# Mutating a minibinder against a Luteolibacter DnaJ domain-containing protein

Our target is a DnaJ domain-containing protein from Luteolibacter.

Target sequence: MMNPFATLGLEPRLAISEEELRAAFREAGKREHPDAGGSGEDFARVQEAFALLSRPSKRLRAWLAAKEISGDERGSISPGLVDLFGKVGTTLQQADAVTKRREAALSTLAKAMLEPAVQQARESLEAALDEVAAALAAEEAHFAAIEGGHGDPWRTARDLAFLEKWQAELKSRFASLW

Starting binder sequence: DDDDYKEALKDILLSALEAYDRTGSEESLARLRSFFVGYIVFFGDDDDDDDDSEELRALRAAVRERLS

The two are predicted to dock like this:
């Protein structure tokens, strides 16, 4: 696997702001753009590195690889996230059921009668998204300690990967109900 | 990526099943049900998936038995 930090001209770091990461992407893109004599493949690698480092779970794994820190890549997630997973699952199932009911409705009146259920599903999805966003922020708050050699970086990486996947699924269902 | 996520969910589901088998409590059964719903949402309920191990298929069957 390439070192995406090096591709963007960055030292391996976890605490990178979105603004800083975008600035590094723009600078690396200038160097590798076909108009500046770069190849299309080199520009694609810059884009891939930016996408990878934009995801906290992938950034952490890339950082661990760059620091040559090995560990247990498999394992459980934090106990509090196990409980959140159940709530996310129930929320997604309920949203899918409402979507199916609305798709089966044959008239404008029947669809209008479903609007309270649709609004309830939207509210439940928003609440779950808020919880997942808060959990993501809480896990990312560990980055400074991990850089200092503390904490459990492999559990944090697993936690982040799950939360990111849960967030994507919730966002997809929320978009489907607008 | 999806294989790693699926394996981790299998471990969580197994842990929830073992907790229910140990305690028999309403809470552990509700947790098991919630985890199984989450698993089905993310990976489907396809018992004929060629990539699934015998262990995974047995786990799903055992969970379904407890939830029935």
């Amino acid at each position: 696997m390439m070192n995406p930090f090096a591709t963007l001209g960055l030292e391996p770091r976890l605490a990178i702001s979105e603004e800083e990461l975008r600035a590094a992407f723009r600078e690396a893109g200038k160097r590798e753009h076909p108009d500046a004599g770069g190849s299309g493949e080199d520009f694609a690698r810059v884009q891939e590195a930016f996408a990878l480092l934009s995801r906290p779970s992938k950034r952490l794994r890339a950082w661990l690889a760059a620091k040559e820190i090995s560990g247990d890549e498999r394992g459980s997630i934090s106990p509090g996230l196990v409980d959140l997973f159940g709530k996310v699952g129930t929320t997604l199932q309920q949203a899918d059921a409402v979507t199916k009911r609305r798709e089966a409705a044959l008239s404008t009146l029947a669809k209008a009668m479903l609007e309270p259920a649709v609004q309830q599903a939207r509210e439940s999805l928003e609440a779950a998204l808020d919880e997942v966003a808060a959990a993501l922020a809480a896990e990312e708050a560990h980055f400074a300690a991990i850089e200092g050699g503390h904490g459990d970086p492999w559990r944090t990486a697993r936690d982040l990967a799950f939360l990111e996947k849960w967030q994507a699924e919730l966002k997809s269902r929320f978009a489907s109900l607008w | 990526d999806d294989d790693d996520y699926k394996e981790a969910l299998k471990d969580i589901l197994l842990s929830a099943l073992e907790a229910y088998d140990r305690t028999g409590s309403e809470e552990s059964l509700a947790r098991l049900r919630s985890f199984f719903v989450g698993y089905i949402v993310f990976f489907g309920d396809d018992d004929d998936d060629d990539d699934d191990s015998e262990e995974l298929r047995a786990l799903r069957a055992a969970v379904r038995e407890r939830l029935s």

Every structure and binding outcome here is a computer prediction, not a measurement.

## 1. R31->G and S34->E

We begin in the binder's second helix with R31->G and S34->E. The starting design, our current lead, has no reliable placement on the target, so neither old residue has known partners. If we introduce both mutations, what we see is looser predicted binding. The mutant is also unplaced, leaving no contacts to explain why.

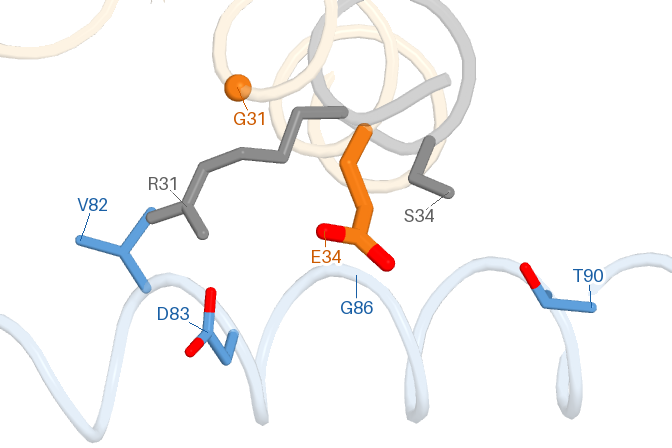
R31->G and S34->E near the target's V82, D83, G86 and T90, with old side chains gray, new ones orange and target residues blue. Each close-up shows one of several predicted models, with close polar atoms joined by dashes; only those that persist from model to model count as bonds in the text.

## 2. F35->L and V37->I

Staying in that helix, still without known contacts, we try F35->L and V37->I. Together they yield a tighter predicted binder, which becomes the current lead. Now the model settles on a placement, with L35 against the target's V82 and I37 against its Q93. These aliphatic shapes may fit the target helix better, though we cannot divide the credit.

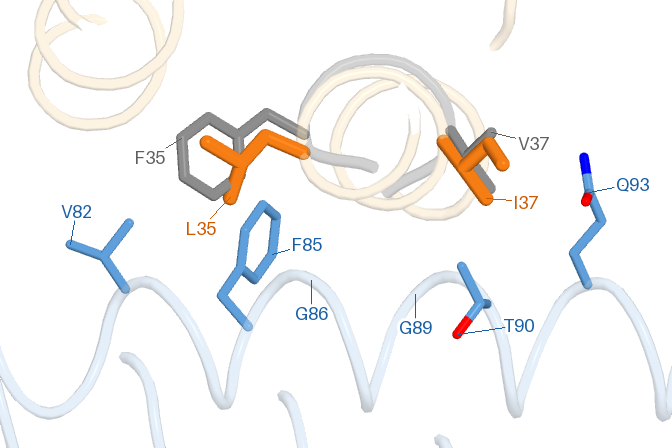
F35->L and V37->I beside the target's V82, F85, T90 and Q93.

## 3. L35->M and I37->V

Next, L35->M and I37->V alter those same contacts with the target's V82 and Q93. If these mutations are made, the binder is expected to bind worse. The placement becomes uncertain again. Perhaps flexible methionine and shorter valine together fit less snugly.

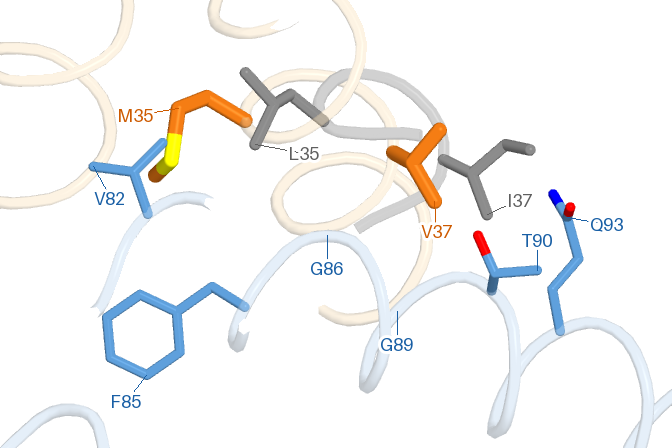
L35->M and I37->V beside the target's V82, F85, T90 and Q93.

## 4. F42->Y

F42->Y adds a hydroxyl to a second-helix ring nestled among the target's F85, L92, K165, W166 and E169. Taken on its own, it appears to disfavor predicted binding. No dependable placement remains, and I suspect this largely nonpolar pocket has little room for the hydroxyl.

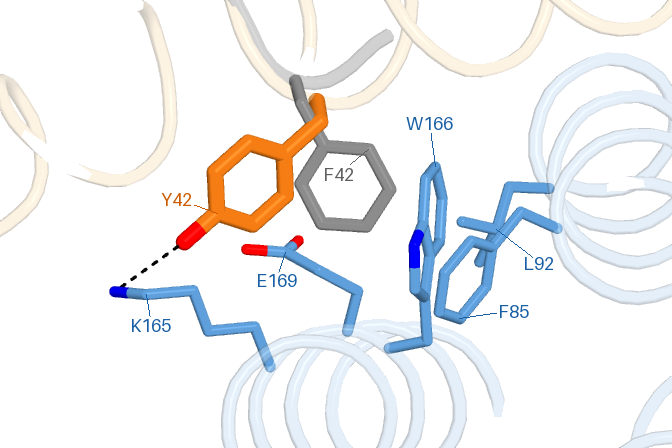
F42->Y among the target's F85, L92, K165, W166 and E169.

## 5. R31->K and G38->E

Now take R31->K and G38->E. The binder's R31 forms a salt bridge with the target's D83, while G38 grazes the target's F85 and G89. Judged against the current lead, this mutant's predicted hold is far looser, and its placement is unresolved. Lysine keeps the charge, so crowding by glutamate is a plausible cause, but an untested one.

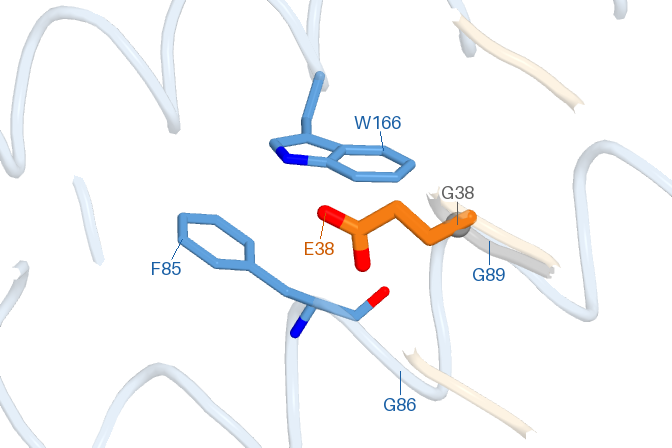
G38->E facing the target's F85, G86, G89 and W166.

## 6. Y5->G and I37->S

Y5->G and I37->S shrink a residue in each helix. Y5, in the first, lies against the target's F162 and K165 and hydrogen-bonds to its W166; I37 meets the target's Q93. If we introduce both, we see looser modelled binding. G5 only brushes F162, and S37 hydrogen-bonds to Q93. That new bond probably cannot repay the lost nonpolar surface.

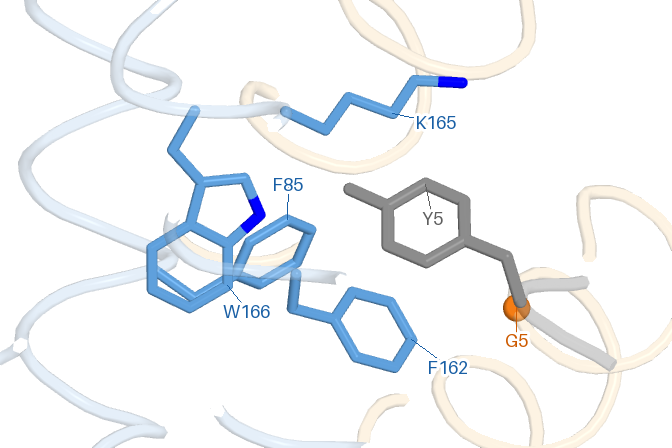
Y5->G near the target's F85, F162, K165 and W166.

## 7. D11->N and R31->Y

D11->N and R31->Y each remove a charge. D11, in the first helix, has no consistent partner, whereas R31 pairs with the target's D83. Applied to this binder, they yield a looser predicted complex. The model cannot place it reliably, and losing the salt bridge may contribute.

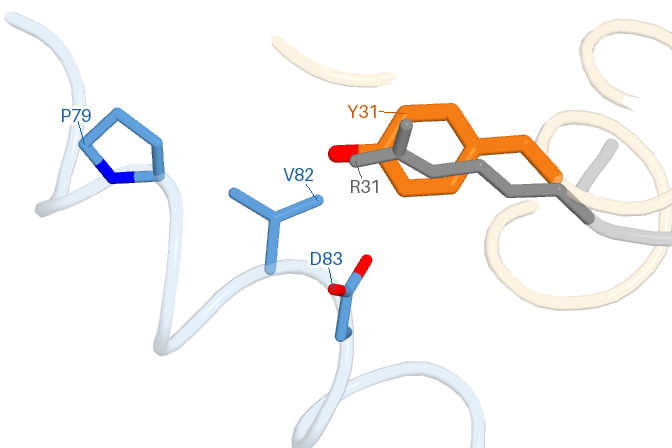
R31->Y near the target's P79, V82 and D83.

## 8. Y5->M

Y5->M revisits the tyrosine touching the target's F162, K165 and W166. If it is made, the binder is predicted to bind better, so we keep it. M5 retains the F162 and K165 contacts without the W166 hydrogen bond, and the binder's F42 now reaches the target's V88. A flexible nonpolar chain may let the helices seat more comfortably.

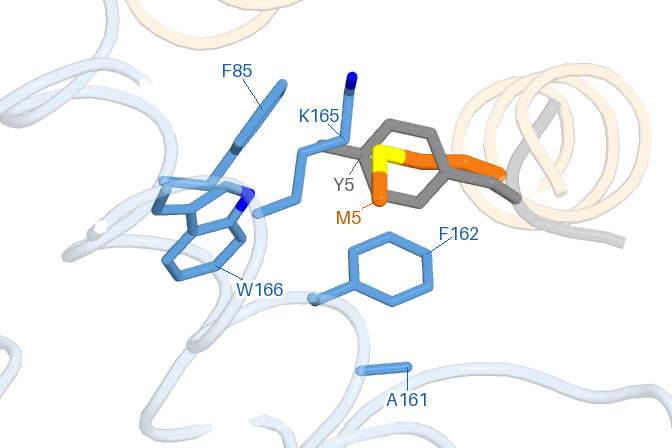
Y5->M near the target's A161, F162, K165 and W166.

## 9. S25->T and S34->A

Next come S25->T, at a loop position with no lasting target contact, and S34->A, opposite the target's G86. Taken together, they appear to favor predicted binding, and both join the current lead. T25 still has no steady partner, A34 stays against G86, and the binder's D4 picks up the target's R74. Alanine may stabilize the helix, but the contacts do not settle it.

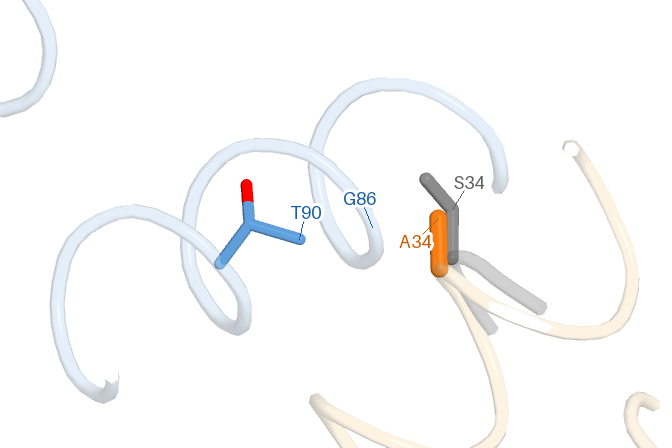
S34->A beside the target's G86 and T90.

## 10. F42->A

F42->A removes the ring held among the target's F85, V88, L92, K165, W166 and E169. Against the current lead, this mutant's computed hold is much looser. A42 touches only K165 and W166, with a backbone hydrogen bond to K165, and the binder's V41 loses the target's Q93. Remembering tyrosine, we can infer that this pocket wants hydrocarbon bulk.

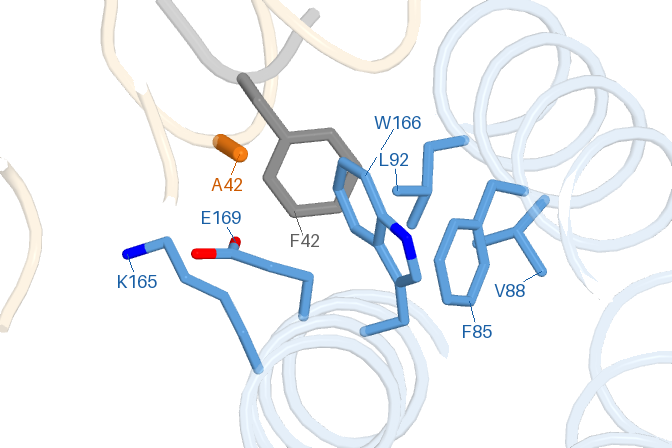
F42->A among the target's F85, V88, L92, K165, W166 and E169.

## 11. I12->L and V41->I

Consider I12->L and V41->I. The binder's I12 contacts the target's I77 and V82, and V41 contacts its L92 and Q93. If we introduce both, we see far looser predicted binding. I41 keeps its partners, but L12 loses V82, and the binder's D4 leaves the target's R74. These modest changes hardly explain such a drop, though exact shape may matter.

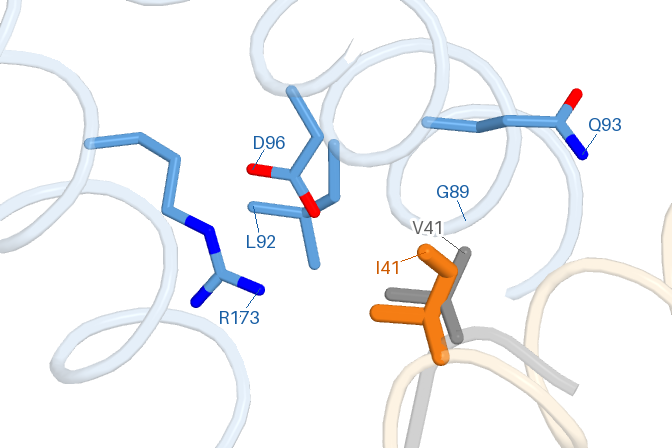
V41->I near the target's G89, L92, Q93 and D96.

## 12. L9->F and L35->Y

L9->F and L35->Y replace leucines with rings. L9 rests on the target's F85 and F162, and L35 on its V82. The pair yields a much looser predicted binder, with no trustworthy placement. Either ring, or both, may be too bulky to let the helices approach.

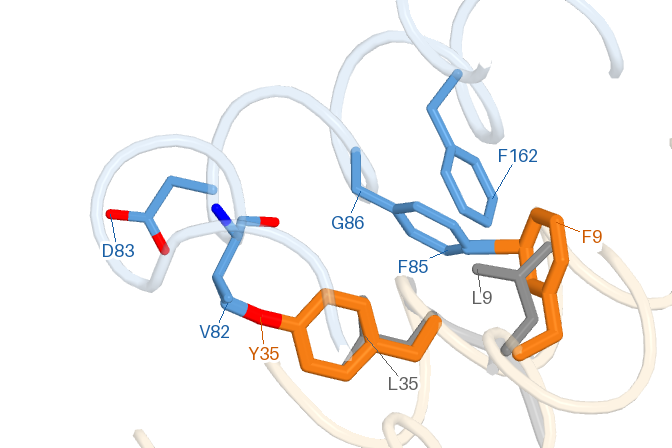
L9->F and L35->Y near the target's V82, F85 and F162.

## 13. R31->F and I37->V

R31->F and I37->V alter the salt bridge to the target's D83 and the packing against its T90 and Q93. If both are made, the binder is expected to bind far worse. F31 finds the target's V82, V37 keeps only Q93, and the binder's F42 loses the target's V88 and L92. Giving up the salt bridge and loosening that pocket could both be costly.

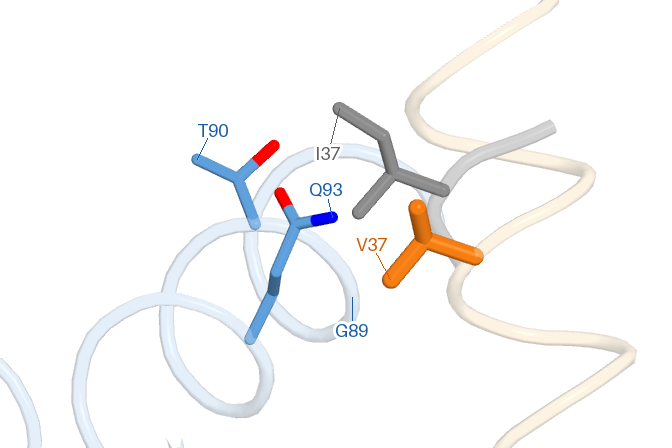
I37->V beside the target's G89, T90 and Q93.

## 14. A8->D and G38->A

Now we try A8->D and G38->A. The binder's A8 touches the target's F162, while G38 just skims its F85 and G89. As a pair, they appear to favor modelled binding, and we carry both forward. D8 forms a salt bridge with the target's R74 and a hydrogen bond to its G75 backbone, while A38 rests against F85. Either the polar contacts or the gap-filling methyl could be responsible.

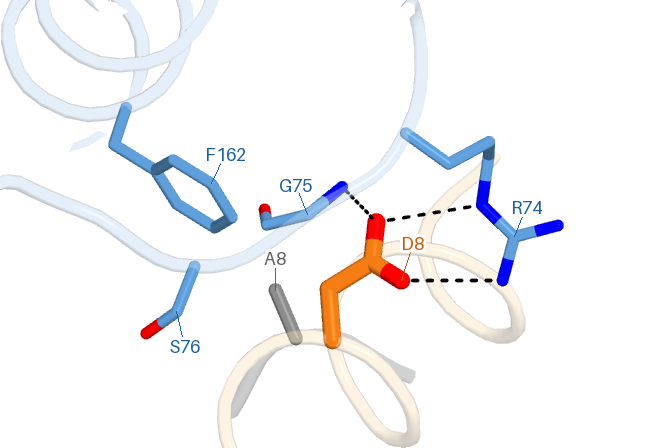
A8->D near the target's R74, G75, S76 and F162.

## 15. L9->S

L9->S shortens a side chain now touching the target's S76, I77, F85 and F162. Judged against the current lead, the predicted hold is firmer, so this mutant takes over. S9 keeps only F85, while the binder's E7 gains the target's R74 and D8 gains its F162. The binder's D2 and D4 lose salt bridges, so the contacts give no simple explanation. Perhaps a smaller residue relieves crowding.

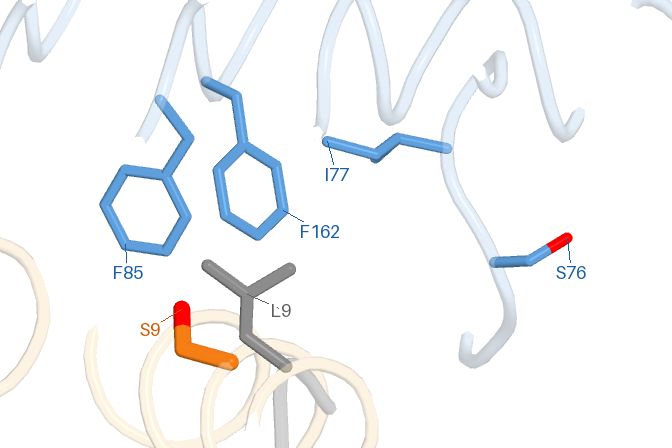
L9->S near the target's S76, I77, F85 and F162.

## 16. M5->Y and I37->Y

M5->Y and I37->Y put tyrosines where M5 meets the target's A161, F162 and K165, and where I37 meets its T90 and Q93. If we introduce both, we see much looser predicted binding. The binder shifts, with Y5 hydrogen-bonding to the target's R61 and Y37 to its D96, while D4 and E7 lose their packing against the target's R74. The rings may force a poorer overall fit.

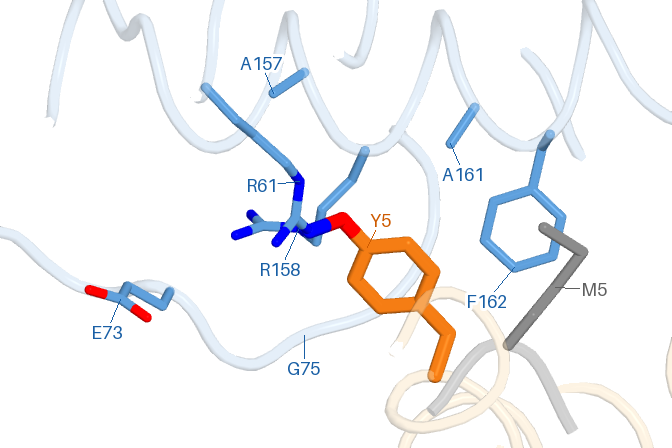
M5->Y near the target's R61, R158, A161 and F162.

## 17. D8->A

D8->A restores alanine where aspartate engages the target's R74, G75 and F162. Applied alone, it yields a binder predicted to be about equivalent to the current lead, which we retain. A8 touches only F162, so the salt bridge and hydrogen bond seem dispensable. That suggests G38->A drove their earlier joint gain, although position 9 has changed since.

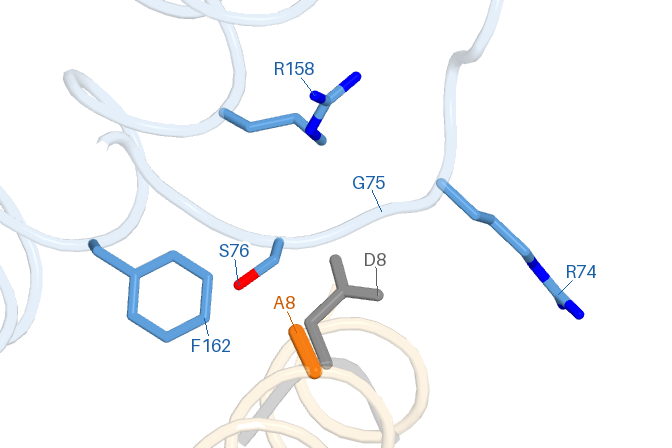
D8->A near the target's R74, G75 and F162.

## 18. D8->I and I37->V

D8->I and I37->V alter the contacts with the target's R74, G75 and F162, and with its T90 and Q93. If both are made, the binder is expected to bind about equally well, and the current lead stays. I8 lies against the target's R158 and F162, while V37 keeps Q93. Both positions seem tolerant here, unless their effects cancel.

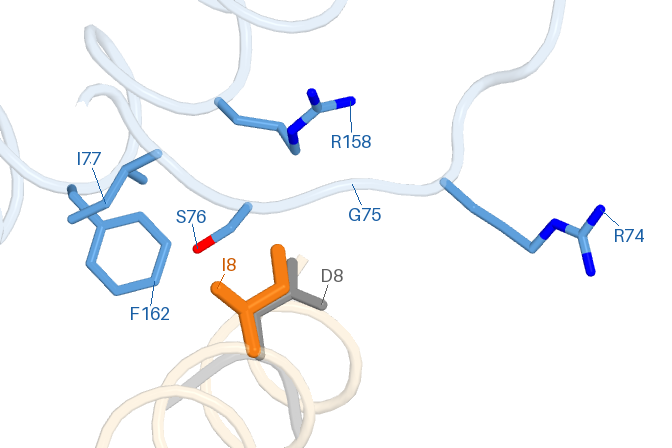
D8->I near the target's R74, G75, R158 and F162.

## What this target wants

Our best design is mutant 15, confidently placed and predicted to bind far better than the start. It carries Y5->M, A8->D, L9->S, S25->T, S34->A, F35->L, V37->I and G38->A.

Final binder sequence: DDDDMKEDSKDILLSALEAYDRTGTEESLARLRALFIAYIVFFGDDDDDDDDSEELRALRAAVRERLS

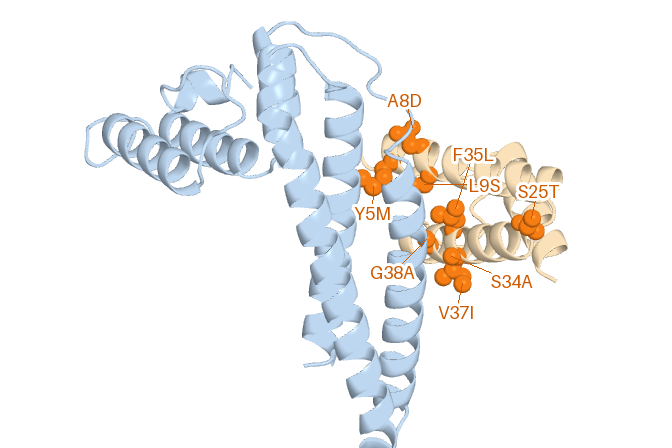
The final complex, with the target pale blue, the binder pale orange and side chains that differ from the start as orange spheres.

The predictions favor phenylalanine at binder position 42, filling the pocket around the target's F85, L92 and W166. They favor methionine at 5, against the target's F162, and small residues facing its F85: serine at 9 and probably alanine at 38.

On evidence from paired mutations, they also favor arginine at 31 for the target's D83, alanine at 34 opposite its G86, and aliphatic packing from the binder's I12, L35, I37 and V41. Position 8 accepts aspartate, alanine or isoleucine, and valine can serve at 37.

They argue against shrinking F42 or giving it a hydroxyl and, less certainly, against rings at 9, 31, 35 or 37, glycine at 5 and glutamate at 38. Above all, the predictions favor a close fit over extra hydrogen bonds or sheer bulk.